The target is a flavodoxin-like domain-containing protein from Faecalicoccus.

Target sequence: MSKKALIVYYSQGSSVAHLKDLILNAVDADVCRIEALEPYPEDHASLVKTVNAQVQKGVDPAYKPVSVDISSYDTIFVGTPNWSGTLALPLRTFLKEHDFANKKVLPFLSHGGAGIENIEKDLHALCPSATICEPFMIQGQTDEETEADLNVWLYANAPDCIE

Starting nanobody (VHH), numbered sequentially along the chain: QVQLVESGGGVVQPGRSLRLSCAASGFTISDYKMGWYRQAPGKQRELVAIINRRGRRTNYADSVKGRFTISRDNSKNTMYLQMNSLKPEDTAVYYCAAFRFLGPYNWKKYWGQGTQVTVSS

Here is the predicted structure of the unmutated complex.
């Protein structure tokens, strides 16, 4: 019997949401989508400007209320785009507000070309005492090889959650 | 020959309901996780609903949560999607799919041919 995981993710476009769908094809999981309380601009240049300003000011933007109990899960997937070298900021707020001690955290992310940057470091700071597993990452959109690569990563890092 | 066949699509007015069926032949769905996907013109195929092998665990896209219900009857080798309160945004080709994971490099995925759902006034 597979263990039930939790998927917590933020997606501005479609890439992280599509990765979440691919995880759900293989893994028994509940899903918690984080949405910014104050929506971000749809325009990319405006989005980048807004995020950079928030990072510079150390702002923790609020997210829409969720009803999730982290204590019910041993394995937690955390999905994020790369925003100015870090996680999506409303997701960072969520991670600061919850306890991930003794949890296995599996990061998955999309980036525009800069790679992981500070995301892994920032996850370790946000989730002290969690086991942070090897991240799965893509550049841009998912493609025809993404599902196969993701399935290999799932077997390596979360075999007990595969159905 | 393995086959998934969707049925029950059609043209309906907003606010109405449709029930899709996905009949499997050539294999037994009881060993498979099952799902409904849709693809609207000019968009990527997206997950609508997924259901585990025993039918006790389900997940839904946010856009359909509360309106759509996935179910399965393993004794009839059939999966269903009850679609209530349909909106124009639900217009798409709907596909059923079956998944079975046997190892990191060994997994099976079957797709149906799709059924058109059109919601228009």
């Amino acid at each position: 019997m597979s263990k039930k995981a939790l998927i917590v993710y933020y997606s501005q476009g479609s890439s992280v949401a599509h990765l979440k769908d691919l995880i759900l094809n293989a893994v028994d999981a509940d899903v918690c989508r984080i949405e910014a309380l104050e929506p971000y601009p749809e325009d990319h240049a405006s989005l980048v400007k807004t995020v950079n300003a928030q990072v510079q000011k150390g702002v923790d933007p609020a997210y829409k209320p969720v009803s999730v109990d982290i204590s019910s899960y041993d394995t937690i997937f955390v999905g994020t785009p790369n925003w100015s070298g870090t996680l999506a900021l409303p997701l960072r707020t969520f991670l600061k507000e919850h306890d991930f001690a003794n949890k296995k955290v599996l990061p998955f992310l999309s980036h525009g070309g800069a790679g992981i940057e500070n995301i892994e470091k920032d996850l370790h700071a946000l989730c002290p005492s969690a086991t942070i597993c090897e991240p799965f990452m893509i550049q841009g959109q998912t493609d025809e090889e993404t599902e196969a690569d993701l399935n290999v990563w799932l077997y390596a890092n979360a075999p007990d959650c595969i159905e | 020959q393995v086959q998934l066949v969707e049925s029950g699509g059609g043209v309906v007015q907003p606010g109405r309901s449709l029930r899709l069926s996905c009949a499997a032949s050539g294999f037994t769905i009881s060993d498979y996780k099952m799902g409904w996907y849709r693809q609207a013109p000019g968009k990527q195929r997206e997950l609508v609903a997924i259901i585990n092998r025993r039918g006790r665990r389900t997940n839904y896209a946010d856009s359909v949560k509360g309106r759509f219900t996935i179910s399965r009857d393993n004794s009839k080798n059939t999966m269903y999607l009850q679609m209530n309160s349909l909106k124009p945004e639900d217009t798409a080709v709907y596909y059923c799919a079956a998944f079975r994971f046997l190892g990191p490099y060994n997994w099976k995925k079957y797709w149906g041919q799709g059924t058109q759902v059109t919601v228009s006034s």

All structures and binding changes here are computed predictions, and none is a lab measurement.

## Round 1: N59→W and P104→Y

Our calculations indicate that the nanobody swaps N59→W and P104→Y strongly disfavor complex formation relative to the starting design, which remains the parent. In the parent, N59 in CDR2 rests on target L24 and hydrogen-bonds to the backbone of target A29, while P104 in CDR3 lies against target Y155. The variant cannot be placed reliably. Either bulky ring might crowd the interface.

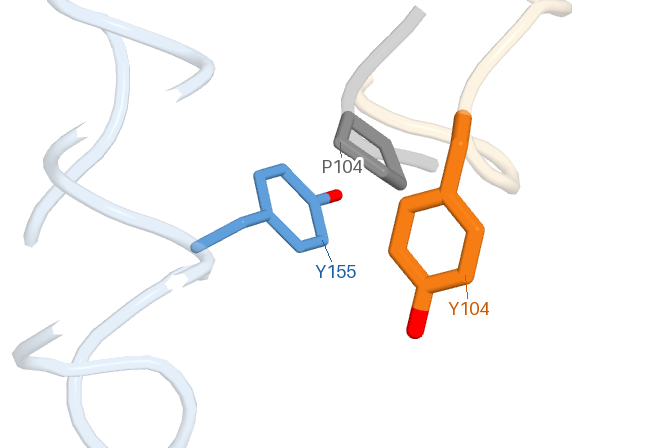
P104→Y beside target Y155, overlaid on the parent's pose, with the old side chain gray, the new one orange and the target blue. The close-ups each come from a single predicted structure, whose polar contacts are dashed; the text follows the consensus of the predictions, so the two can differ.

## Round 2: P104→K and W107→D

Modeled here are P104→K and W107→D, which appear to impair binding severely. The parent's P104 and W107 sit against target Y155 and E147 respectively, and the new contacts are uncertain. An aspartate near that acidic residue could be repelled, but neither swap is tested alone.

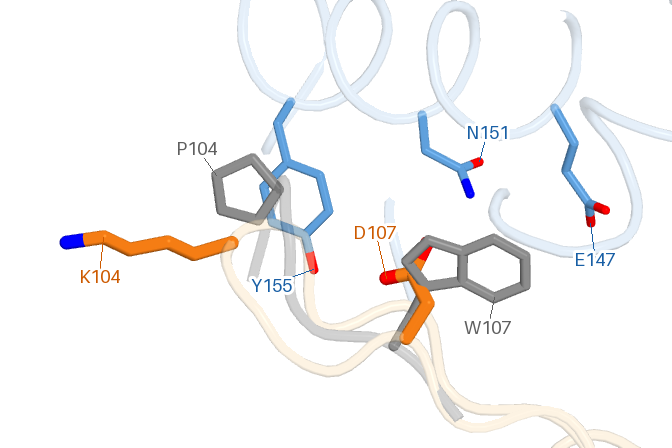
P104→K and W107→D on the parent's pose, with target E147, N151 and Y155.

## Round 3: K33→N and F101→L

The predicted binding call for K33→N with F101→L is a loss. In CDR1, K33 forms a salt bridge with target E163 and hydrogen-bonds to the target backbone at L24 and V27. In CDR3, F101 nestles against target A26, Y155 and I162. Both side chains shrink, and with no dependable pose this round cannot say which matters.

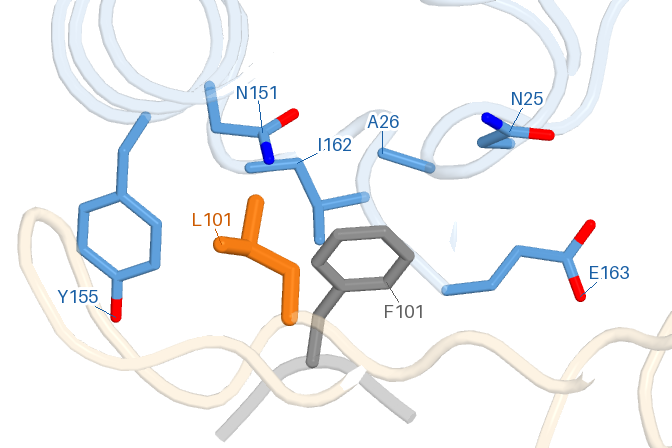
F101→L among target A26, N151, Y155 and I162.

## Round 4: N59→T

Our calculations indicate that N59→T is roughly neutral toward complex formation. Like asparagine, threonine touches target L24 and hydrogen-bonds to the backbone of target A29. Either small polar side chain seems to serve, and the parent keeps N59.

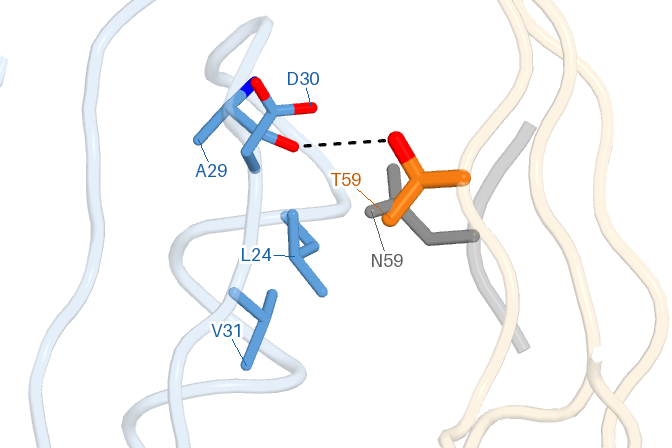
N59→T with target L24, A29, D30 and V31.

## Round 5: Y105→F

The swap modeled here is Y105→F, and it appears to leave binding essentially unaffected. Both rings lie against target V152, which suggests that this CDR3 contact is hydrophobic and owes little to the hydroxyl. The parent keeps Y105.

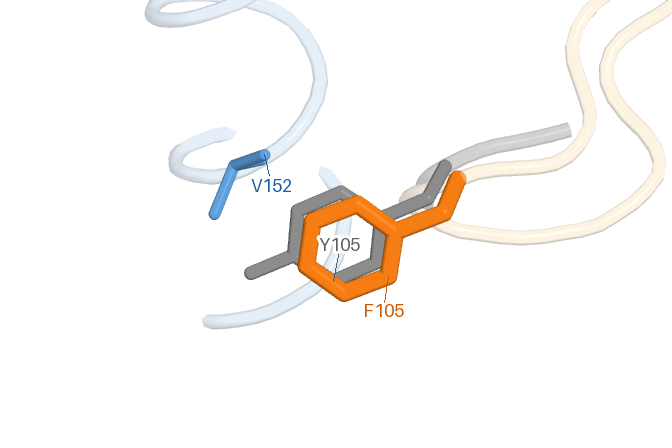
Y105→F beside target V152.

## Round 6: K33→N

For K33→N alone, the computed binding call is a large loss. The variant has no trustworthy pose, but asparagine cannot supply lysine's salt bridge to target E163 and is probably too short to reach the target backbone at L24 and V27. The milder loss in round 3 hints that F101→L offsets some of the damage.

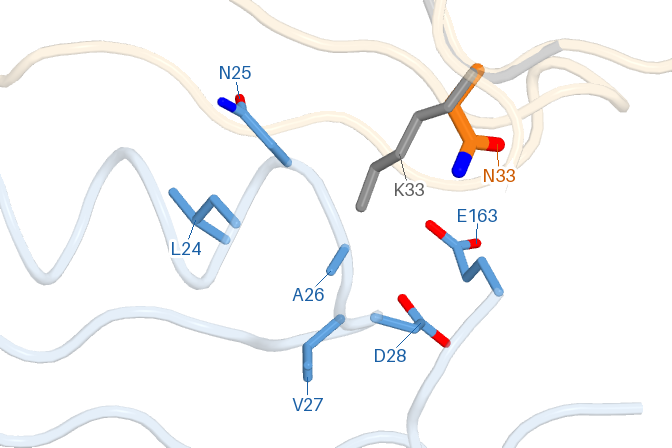
K33→N on the parent's pose, with target L24 through D28 and E163.

## Round 7: G103→F

Our calculations indicate that G103→F strongly disfavors complex formation. G103 in CDR3 only grazes target Y155, so lost contacts do not explain the result, and the new ring's placement is uncertain. There may be no room for it, or the loop may need glycine's backbone freedom.

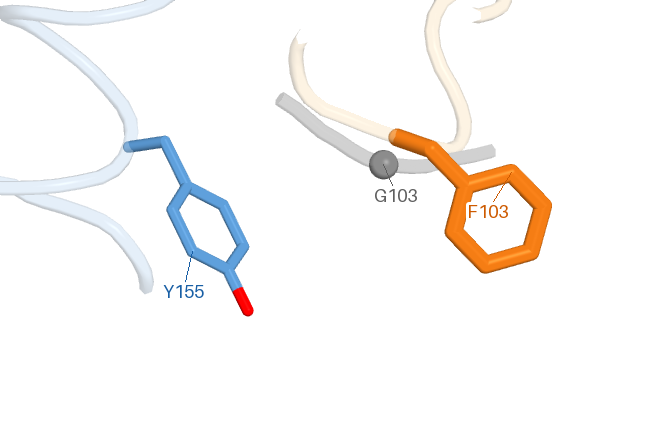
G103→F beside target Y155.

## Round 8: N52→H and K109→Y

Modeled together, N52→H and K109→Y appear to impair binding greatly. N52 in CDR2 just brushes target E163, whereas K109 in CDR3 forms a salt bridge with target E147. Removing that charge pair is a plausible cause, though the variant's contacts are unresolved and the histidine may contribute.

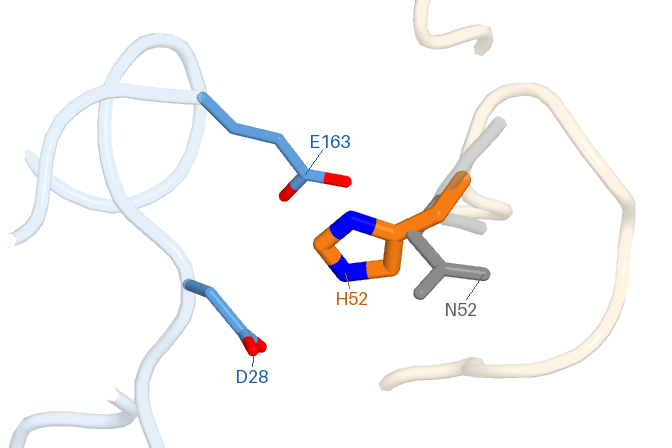
N52→H near target D28 and E163.

## Round 9: K33→F

The predicted binding call for K33→F is a large loss, and no reliable complex emerges. Phenylalanine has neither a charge to pair with target E163 nor a side-chain donor for the target backbone. Hydrophobic bulk seems a poor substitute for lysine's amino group.

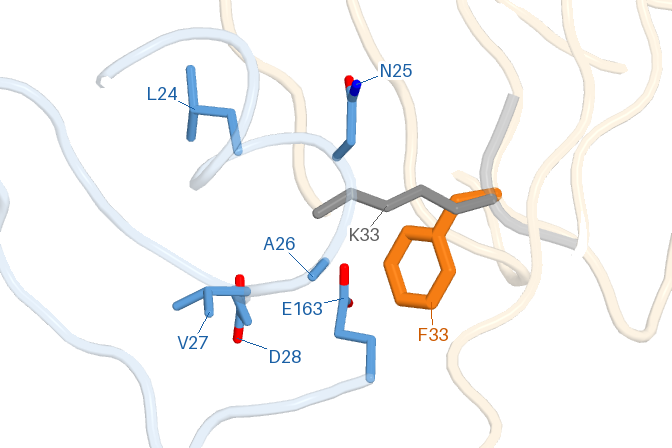
K33→F on the parent's pose, with target L24 through D28 and E163.

## Round 10: K33→T

Our calculations indicate that K33→T strongly disfavors complex formation. Threonine can donate a hydrogen bond, but it is short and neutral, and is unlikely to link target L24, V27 and E163 as lysine does. Its actual contacts are uncertain. As with asparagine, polarity alone seems insufficient.

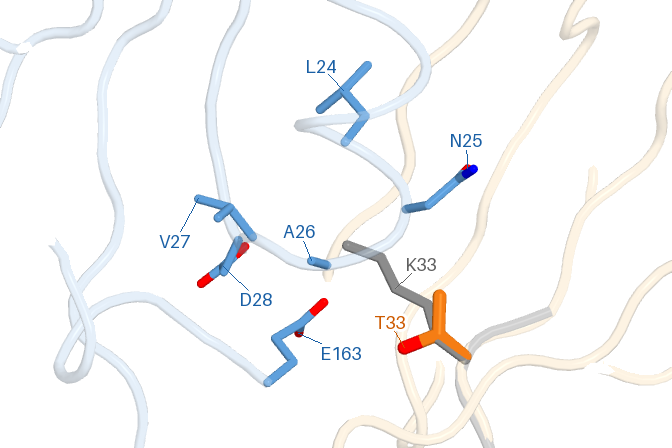
K33→T on the parent's pose, with target L24 through D28 and E163.

## Round 11: I50→V and N59→L

Modeled in this case are I50→V and N59→L, which appear to impair binding severely. I50 in CDR2 lightly touches target L24 and N25, and valine shortens it. Leucine at binder position 59 has no polar group for the backbone of target A29, unlike the tolerated threonine. That could explain the loss, but the pose is doubtful and the two effects cannot be separated.

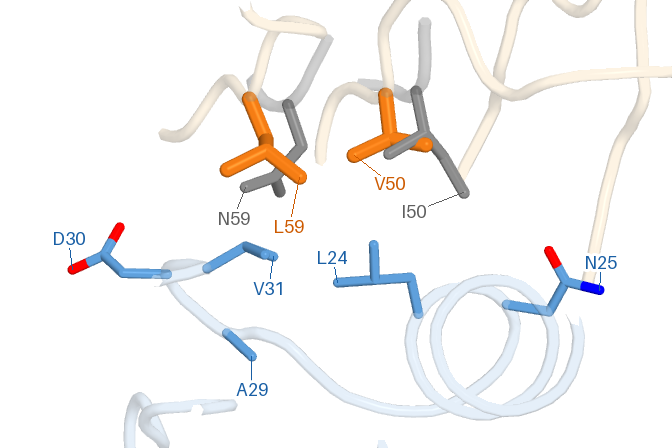
I50→V and N59→L with target L24, N25 and A29 through V31.

## Round 12: K109→E

The computed binding call for K109→E is a large loss. The swap replaces the positive partner of target E147 with a negative one, and the variant finds no convincing pose. Attraction probably turns into repulsion, which also supports a role for this salt bridge in round 8.

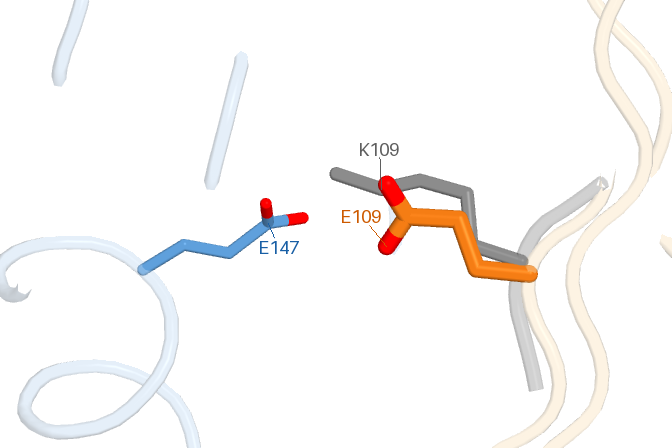
K109→E on the parent's pose, beside target E147.

## Round 13: N52→H

Our calculations indicate that N52→H alone disfavors complex formation, though less than it does alongside K109→Y. The parent's faint contact with target E163 does not explain this, and histidine's contacts are unclear. Its ring may fit poorly where a compact amide sits.

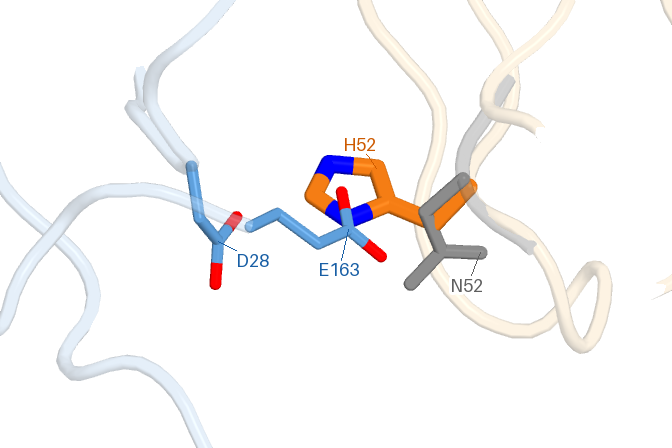
N52→H with target D28 and E163.

## Round 14: F101→L

Modeled on its own, F101→L appears to enhance binding, and the variant becomes the parent. Leucine keeps the contacts with target A26 and I162 and trades target Y155 for N151. Elsewhere, binder R53 gains a backbone hydrogen bond to target E163. The smaller hydrophobic side chain may let the loops settle more comfortably, in keeping with rounds 3 and 6.

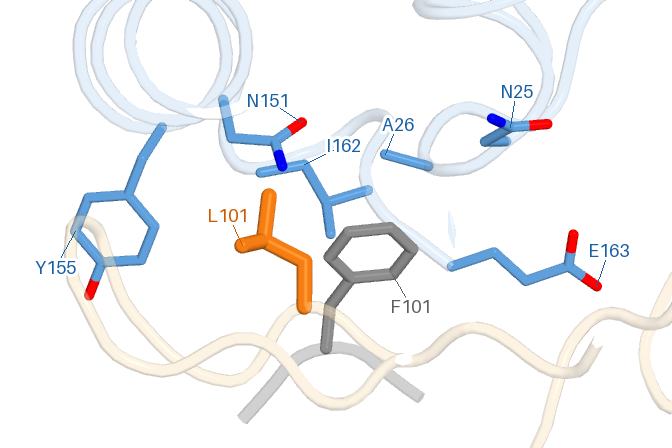
F101→L among target A26, N151, Y155, I162 and E163.

## Round 15: G55→S

The predicted binding call for G55→S is a gain, and the swap joins L101 in the parent. Glycine at this CDR2 position has no consistent target contact, and serine only skims target D28.

Most changes occur elsewhere. Binder N52 now hydrogen-bonds to target D28, binder R54 gains a backbone hydrogen bond to target E163, and binder K33 meets target N25, while binder L101 loses touch with target A26. Serine may act indirectly by steadying the loop.

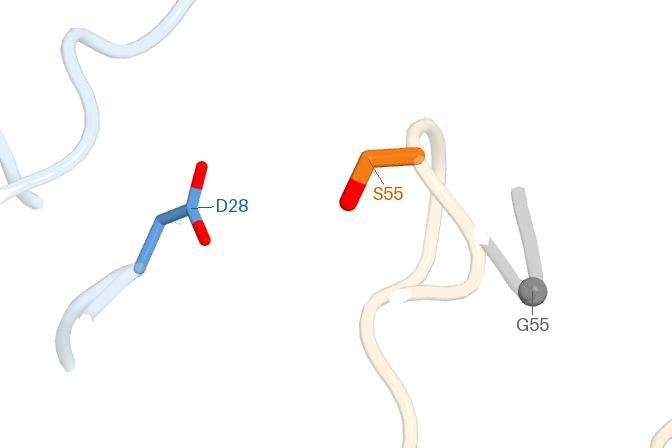
G55→S beside target D28, with the earlier binder overlaid on the new pose.

## Round 16: K33→R and P104→M

Our calculations indicate that K33→R with P104→M strongly favors complex formation, and both swaps pass into the parent. Binder R33 retains the salt bridge to target E163 and the hydrogen bonds to the target backbone at L24 and V27. It adds one to the backbone of target N25, and leans on target A26 where lysine leaned on N25. Unlike asparagine, threonine and phenylalanine, arginine preserves both reach and charge, and it offers more donors than lysine.

M104 extends proline's contact with target Y155 to V152 and A156, a helical patch that should suit a flexible nonpolar chain. In addition, binder L47 gains a backbone hydrogen bond to target D21, binder N52 presses against target D28, and binder L101 regains target A26. Both swaps look useful, but neither can be credited separately.

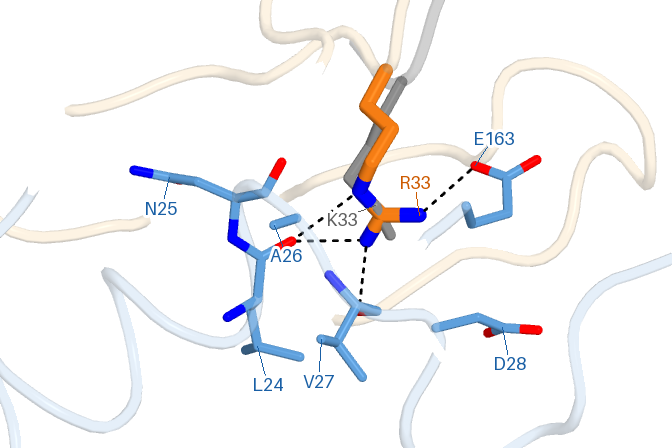
K33→R with target L24 through D28 and E163.

## Round 17: I50→Y and R53→K

The pair modeled here, I50→Y and R53→K, appears to impair binding greatly, so the parent stands. Binder I50 makes only glancing contact with target L24 and N25, while binder R53 lies against target E163 and makes a backbone hydrogen bond to it. Tyrosine may be too large, or lysine may support that contact less well. Without a reliable pose, the cause stays open.

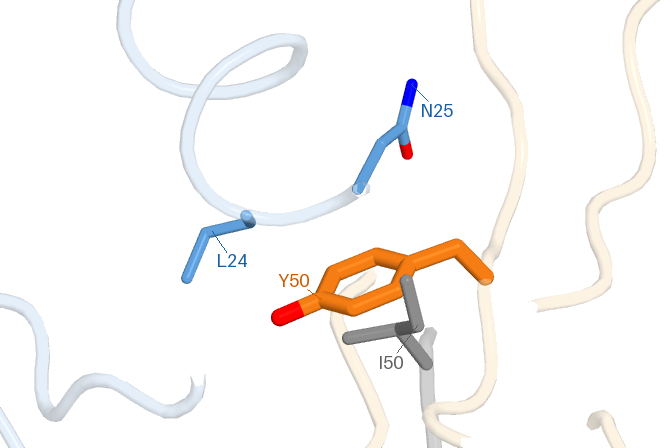
I50→Y beside target L24 and N25.

## Round 18: R33→Y

The computed binding call for R33→Y in the nanobody is a large loss. Tyrosine's placement is uncertain, but it cannot form the salt bridge to target E163, and its hydroxyl is unlikely to replace arginine's bonds to the target backbone at L24, N25 and V27. Every uncharged residue tried here fares poorly.

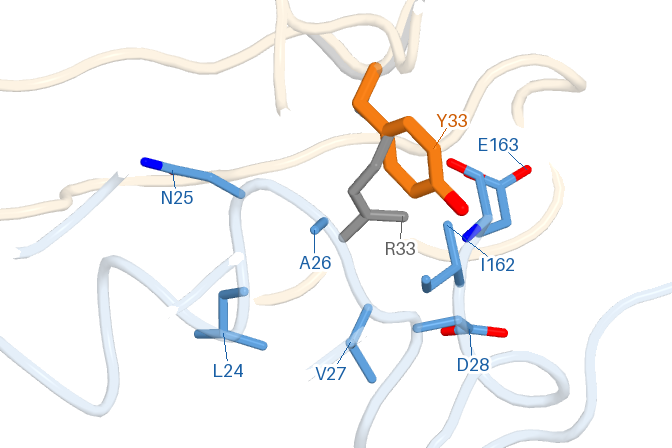
R33→Y on the parent's pose, with target L24 through D28, I162 and E163.

## The top-ranked design

The best of the series is the round 16 variant, which carries K33→R, G55→S, F101→L and P104→M. It is predicted to bind far better than the starting design, and its interface is modeled with confidence.

Final sequence: QVQLVESGGGVVQPGRSLRLSCAASGFTISDYRMGWYRQAPGKQRELVAIINRRSRRTNYADSVKGRFTISRDNSKNTMYLQMNSLKPEDTAVYYCAAFRLLGMYNWKKYWGQGTQVTVSS

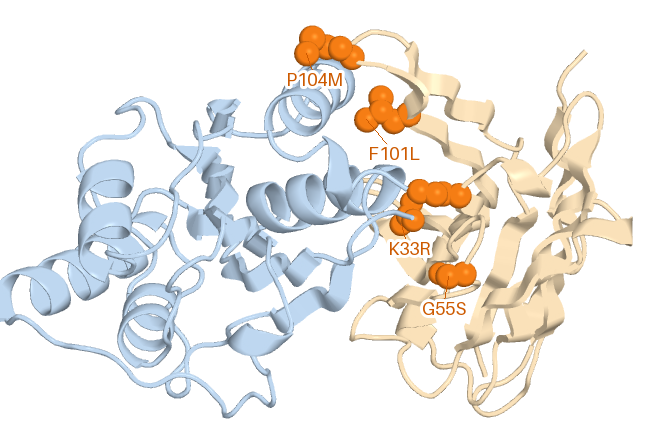
The final complex, with the target pale blue, the binder pale orange and the side chains that differ from the start as orange spheres.

## What this target wants

The predictions favor a long, positive hydrogen-bond donor at binder position 33, linking the target backbone at L24, N25 and V27 to target E163. Lysine serves, and the best design has arginine. They also favor a positive residue at binder position 109, opposite target E147.

In CDR3, they favor hydrophobic contact along the target helix around V152 and Y155: leucine over phenylalanine at 101, methionine at 104 (tested only alongside binder R33), and either tyrosine or phenylalanine at 105. In CDR2, they favor small polar residues: asparagine at 52 and serine at 55 near target D28, and asparagine or threonine at 59 for the backbone of target A29. Binder Y37, Q44, L47, R57 and F99 also contact the target in the final model, but are never varied.

The predictions argue against uncharged residues at binder position 33, an acid at 109, phenylalanine at 103 and histidine at 52. Hydrophobic swaps at 59, tyrosine or lysine at 104, aspartate at 107, tyrosine at 109 and the swaps at 50 and 53 lose only in pairs, so the case against each is less certain.